# Designing a minibinder against a GNAT-family acetyltransferase

A helical surface that mixes charged and hydrophobic side chains poses a chemical problem: a binder must cover the nonpolar atoms without stranding the charges. The target here, a GNAT-family acetyltransferase from Acidithiobacillaceae, presents such a surface. All structures are computed, and every outcome is a prediction drawn from them rather than a measurement.

Target sequence: MIEAYQADYQNADHRLSILELIDLYARDKMGQGSPLRREVCERLVDDLMRRPWIRIYFAANKQEMIGIAVCMEGFSTFNSAPLANIHDVYVKPGFRRQGVAHKLFAFIEHHARGMGFCKLTLEVLEGNLPAQETYRKMGFEPYTINDDAGVAQFWQKHLT

Starting minibinder, 90 residues: NEIVTVTFEYDEDGEPVALTATPASEAEARAPPAQNLSPDQLERLERFVEGHFDSSEEVTRMLAALFAAAPVRFTRDDADFLRRIIRRAQ

Each candidate is built on, and compared with, the working design, which is the best so far. All substitutions are in the binder.

## Contacts around target Ala12 and Arg38

If Gln35Arg/Leu45Phe/Asp54Ser is introduced, the target is predicted to find the binder a far looser partner. Originally, Gln35 hydrogen-bonds to the target backbone at Gln10 and Ala12, Leu45 rests on target Leu16, and Asp54 pairs with target Arg38. The candidate has no reliable pose, so the cause is unresolved.

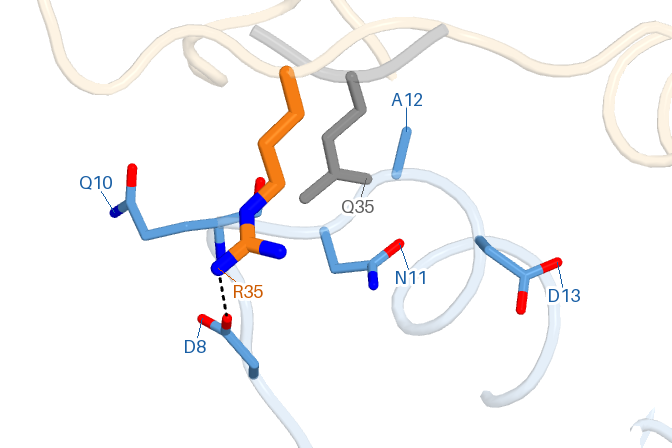
Gln35Arg near target Gln10, Asn11 and Ala12, with the old side chain gray, the new one orange and target residues blue. Each close-up shows one of several predicted models, with close polar atoms joined by dashes; the discussion ignores those that don't recur across predictions.

For Gln35Asn/Gly51Asp/Ala65Ile, the predicted outcome is a loss of affinity. The shorter Asn35 loses its hold on the target. Asp51 gains a salt bridge with target Arg27 but lies near the like-charged target Asp23. Ile65 extends its packing to target Asp46 but loses the backbone hydrogen bond to target Arg15. Any of these could contribute.

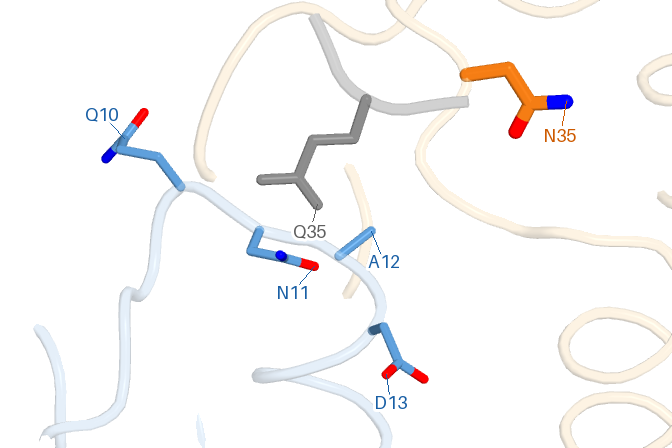
Gln35Asn beside target Gln10, Asn11, Ala12 and Asp13.

The modeled complex suggests that Asp54Gly/Arg61His/Leu66Ile leaves binding essentially unchanged. The salt bridge to target Arg38 disappears, and the one to target Glu42 becomes a hydrogen bond from His61. Ile66 adds packing on target Ala12 and Leu16, which may compensate. The starting design stays.

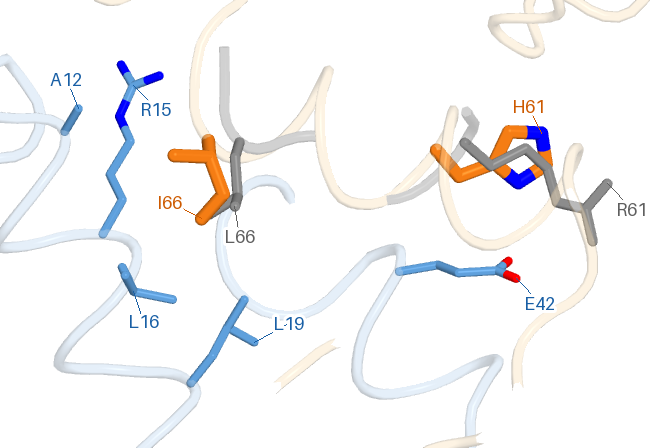
Leu66Ile and Arg61His with target Ala12, Arg15, Leu16, Leu19 and Glu42.

With Phe53Lys/Ala70Ser, the predicted interaction is severely undermined, and the binder cannot be placed with confidence. Ala70 only grazes target Arg15, whereas Phe53 covers target Arg38, Cys41 and Glu42. Replacing that ring with a positive charge beside an arginine is the likelier cause.

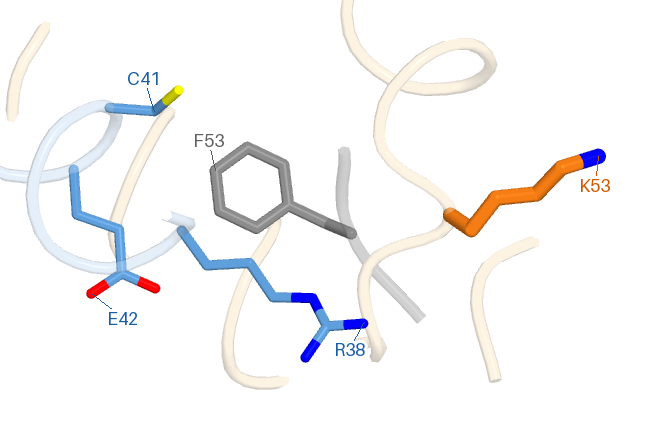
Phe53Lys with target Arg38, Cys41 and Glu42.

## The binder's helix 3 tip and aromatic residues

If Leu66Met/Pro71Lys is introduced, the target is expected to find the binder a tighter partner. Met66, in helix 3, shifts from target Leu19 to Leu16 while retaining target Arg15. Loop residue Lys71 makes a backbone-to-backbone hydrogen bond with target Gln10, which proline, lacking an amide hydrogen, could not donate. Both enter the working design.

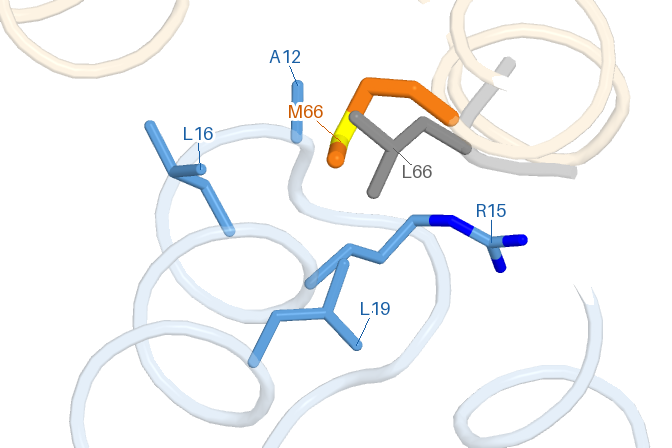
Leu66Met with target Ala12, Arg15, Leu16 and Leu19.

For Phe48Met/Phe53His, the predicted outcome is a large loss of affinity, with no dependable pose. In the working design, Phe48 of helix 2 spans target Leu16, Leu19, Glu20, Asp23 and Cys41, and Phe53 also meets that cysteine. A flexible chain and a smaller, polar ring probably cover this patch poorly.

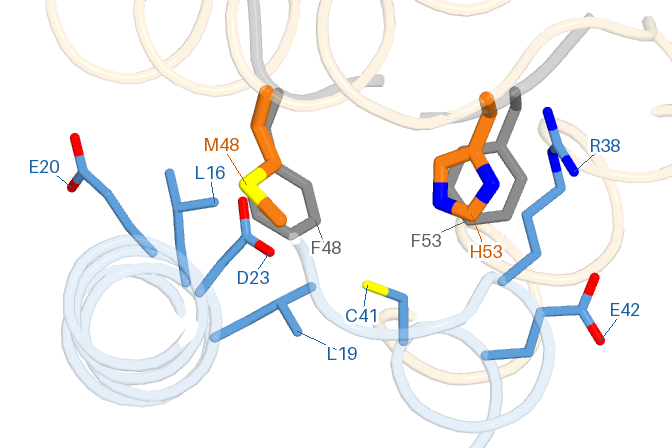
Phe48Met and Phe53His with target residues including Leu19, Arg38 and Cys41.

The modeled complex suggests that Gln41Phe/Met66Leu tightens binding. Gln41 touches only target Asp13, while Phe41 also covers target Ala12 and Leu16. The restored Leu66 has the same partners as methionine, so the new ring is the more plausible source of the gain. Both are carried forward.

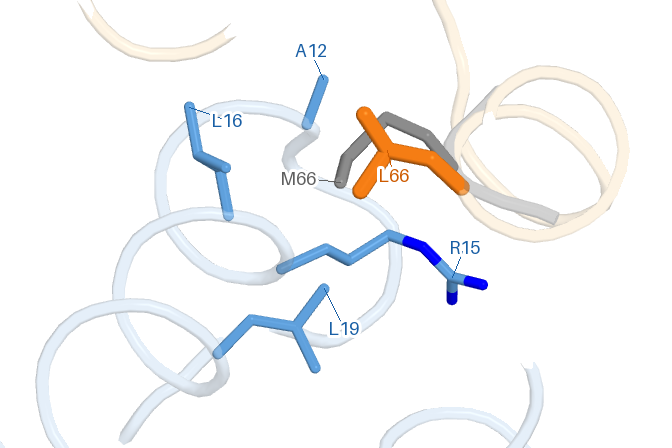
Met66Leu with target Ala12, Arg15, Leu16 and Leu19.

With Gln35Glu/Phe48Trp/Phe53Tyr, the predicted interaction is weakened. Glu35 keeps a hydrogen bond to target Asn11 but leaves target Ala12. Trp48 retains the partners of phenylalanine, yet Tyr53 only skims target Arg38, Cys41 and Glu42, and binder His52 loses that cysteine. The larger rings may not fit together here.

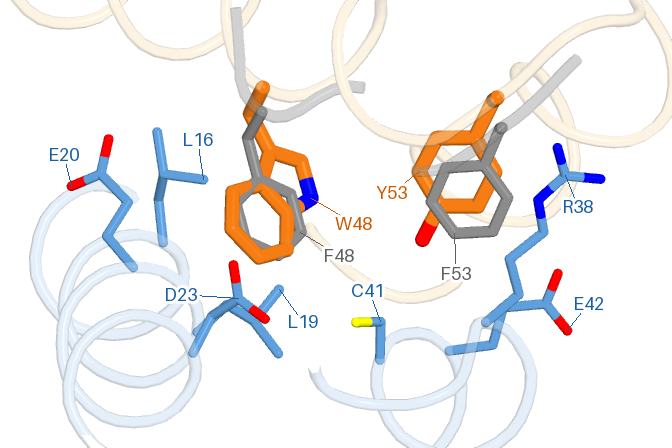
Phe48Trp and Phe53Tyr with target residues including Leu19, Arg38 and Cys41.

## The binder's helix 3 and periphery

If Ala68Ser/Arg83Gln/Ile85Leu is introduced, the target is predicted to find the binder a tighter partner. The Ser68 hydroxyl hydrogen-bonds to target Arg15 and Asp46, where alanine has no lasting contact. Positions 83 and 85, in helix 4, stay off the interface, though indirect effects remain possible. All three join the working design.

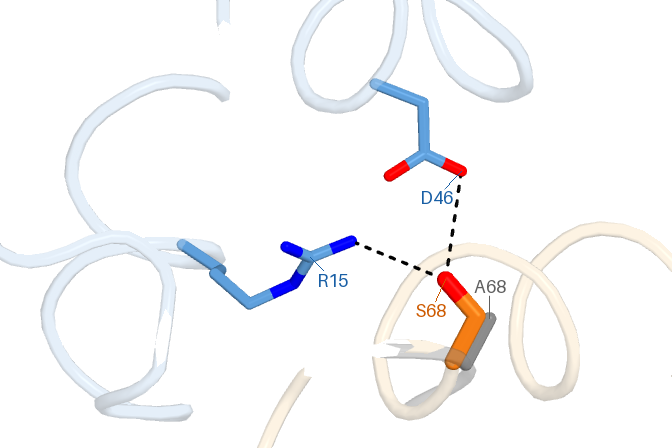
Ala68Ser with target Arg15 and Asp46.

For Glu15Gln/Asn36Pro, the predicted outcome is no appreciable change in affinity. Neither loop position engages the target before or after. Neighboring binder Gln35 loses its contacts with target Asn11 and Ala12 at no evident cost. The pair is not retained.

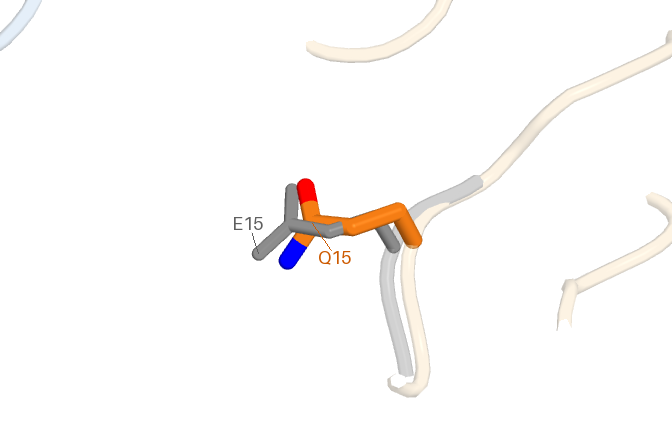
Glu15Gln, with no target residue close enough to draw.

The modeled complex suggests that Pro33Asp/Glu58Trp/Met62Gly tightens binding. Trp58 gives up the salt bridge to target Arg38 but lies across target Arg38, Glu39 and Glu42, whose aliphatic segments can support a broad ring. Gly62 loses methionine's contact with target Leu19, and position 33 remains uninvolved. The new packing may outweigh the losses, although no substitution is isolated. All three are kept.

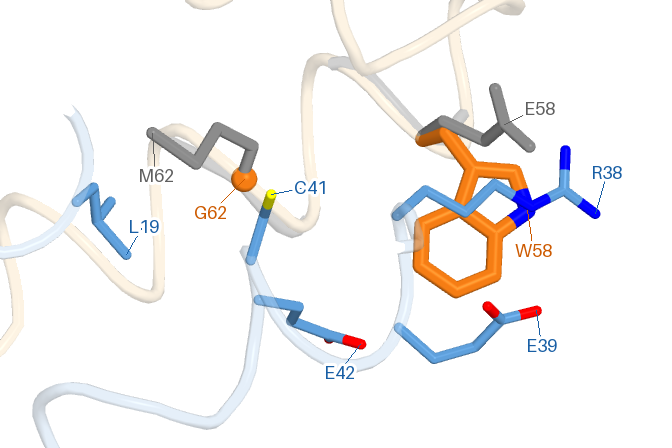
Glu58Trp and Met62Gly with target Leu19, Arg38, Glu39, Cys41 and Glu42.

## The binder's helix 2 and preceding loop

With Leu37Met/Phe41Lys/Arg44Met, the predicted interaction is strongly undermined. Position 37 remains marginal. Lys41 hydrogen-bonds to target Ser17 but uncovers target Ala12 and Leu16. Met44 preserves packing on target Leu16 and Glu20, but not arginine's salt bridges to target Asp13 and Glu20 or its hydrogen bond to target Ser17. Both helix substitutions plausibly contribute.

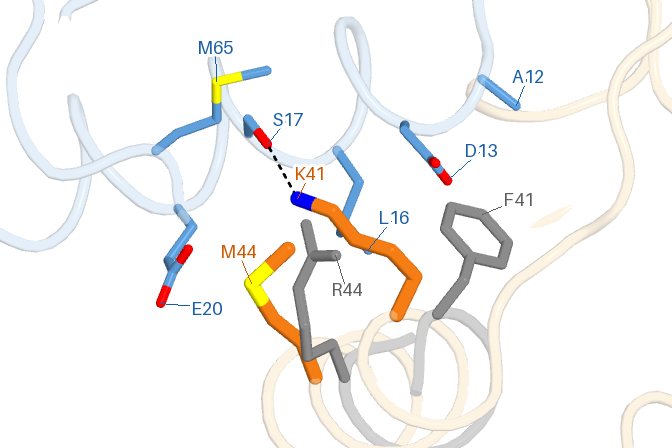
Arg44Met and Phe41Lys with target residues including Asp13, Leu16, Ser17 and Glu20.

If Arg44Phe/Leu45Ile is introduced, the target is expected to find the binder a much looser partner. Ile45 improves contact with target Leu16, and Phe44 still packs on target Leu16 and Glu20. Arginine's polar bonds are again missing, which suggests that packing cannot replace charge pairing here.

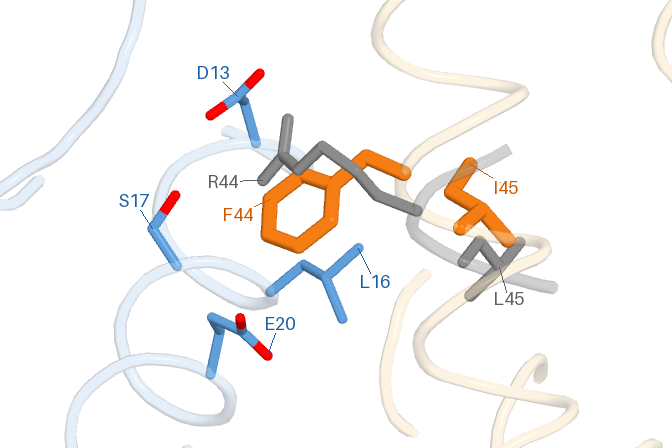
Arg44Phe and Leu45Ile with target Asp13, Leu16, Ser17 and Glu20.

For Leu37Phe/Arg44Phe/Ala70Glu, the predicted outcome is a large loss of affinity, without a trustworthy pose. Losing Arg44 is the familiar suspect, but the candidate also puts bulk at position 37 and charge at position 70, both beside target Ala12.

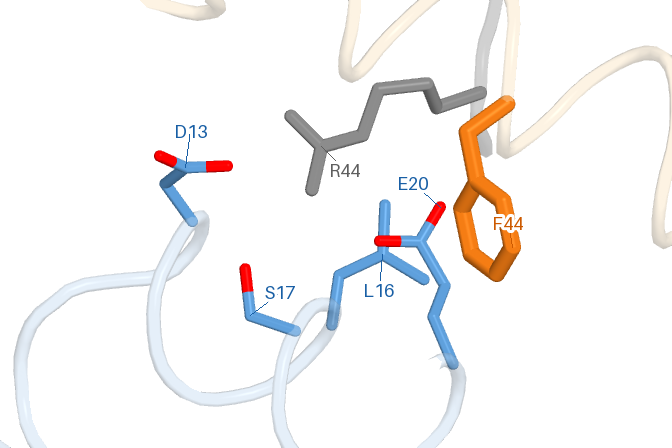
Arg44Phe laid onto the earlier design's pose, with target Asp13, Leu16, Ser17 and Glu20.

## Contacts around target Leu16, Arg38 and Glu42

The modeled complex suggests that Phe41Leu/Leu66Val hardly changes binding. Leu41 keeps target Ala12 and Asp13 but loses target Leu16. Val66 stops packing on target Arg15, yet retains its backbone hydrogen bond there and its contact with target Leu16. Smaller hydrophobic residues appear tolerated, but the working design stands.

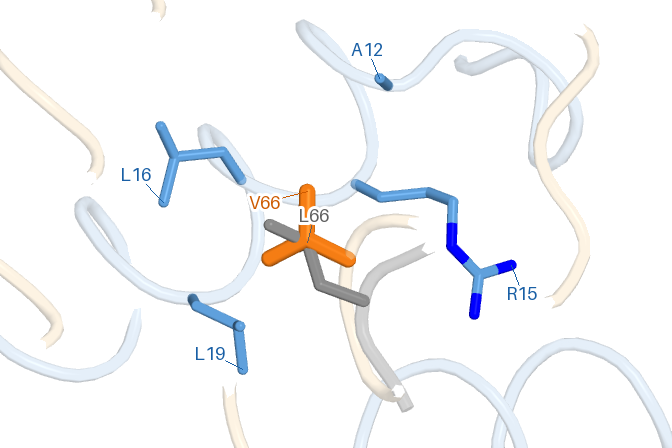
Leu66Val with target Ala12, Arg15, Leu16 and Leu19.

With Phe53Asp/Ala65Tyr, the predicted interaction is greatly weakened. Tyr65 preserves alanine's contacts with target Arg15 and Glu42. Asp53 loses target Cys41 and, despite its complementary charge, scarcely reaches target Arg38. Binder Phe48, Trp58 and Lys71 also shed contacts. Removal of the Phe53 ring is a likely cause, though the bulk of Tyr65 may contribute.

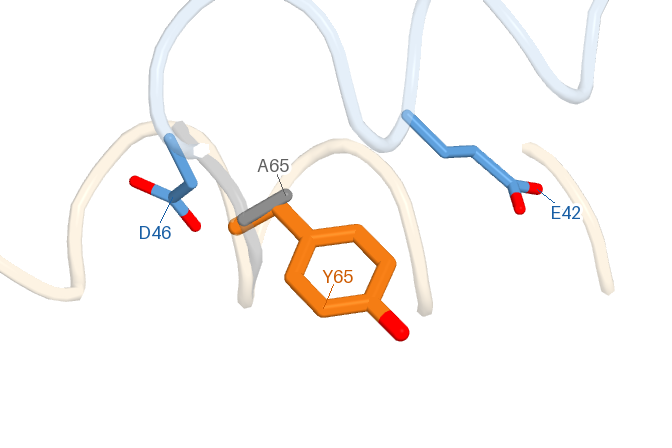
Ala65Tyr with target Glu42 and Asp46.

If Thr22Ser/Asp54Ser is introduced, the target is predicted to find the binder an essentially unchanged partner. Position 22, in a strand, makes no steady contact, and Ser54 forfeits the salt bridge to target Arg38. That bridge therefore seems dispensable, as it did with glycine. The pair is not adopted.

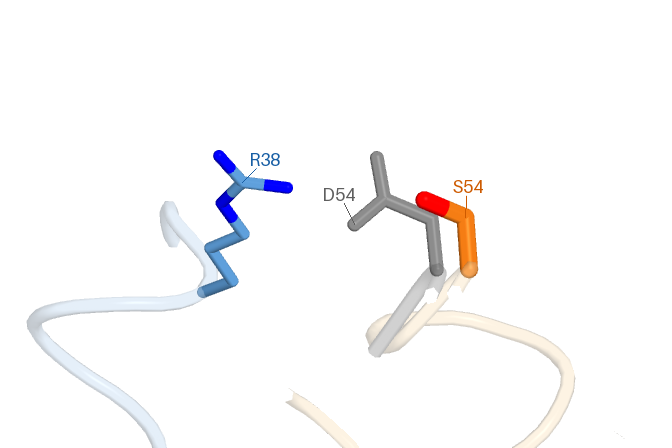
Asp54Ser with target Arg38.

## What the target wants

The best design overall is the working design that emerges from Pro33Asp/Glu58Trp/Met62Gly. It also carries Gln41Phe/Ala68Ser/Pro71Lys/Arg83Gln/Ile85Leu. Its interface is modeled with confidence, and its predicted binding far exceeds that of the start.

Final sequence: NEIVTVTFEYDEDGEPVALTATPASEAEARAPDAQNLSPDFLERLERFVEGHFDSSEWVTRGLAALFSAAKVRFTRDDADFLQRLIRRAQ

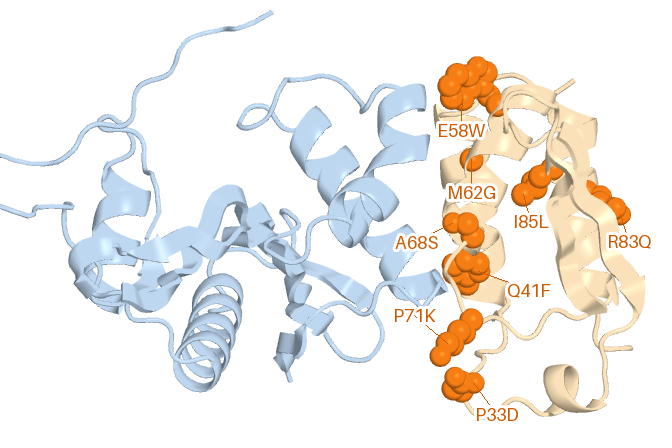
The final complex, target pale blue and binder pale orange, with side chains that differ from the start as orange spheres.

The predictions favor hydrophobic cover anchored by charge pairing. Binder Arg44 bridges target Asp13 and Glu20, Phe48 covers the patch around target Leu16, Leu19 and Cys41, and Phe53 sits on target Arg38 and Cys41. Every candidate that replaces one of them fares worse, although always with other substitutions present.

Around this core, the predictions favor phenylalanine or leucine at binder position 41, an aliphatic residue at 66, and tryptophan at 58 over target Arg38, Glu39 and Glu42. Lys71 offers a backbone hydrogen bond to target Gln10. Ser68 can reach target Arg15 and Asp46, although those bonds do not appear in every model, including the final one. The salt bridge from binder Asp54 appears optional.

The predictions disfavor nonpolar replacements for binder Arg44 and charged or more polar residues at 53. More tentatively, they argue against enlarging the rings at 48 and 53 together, replacing Gln35, or adding bulk at 65.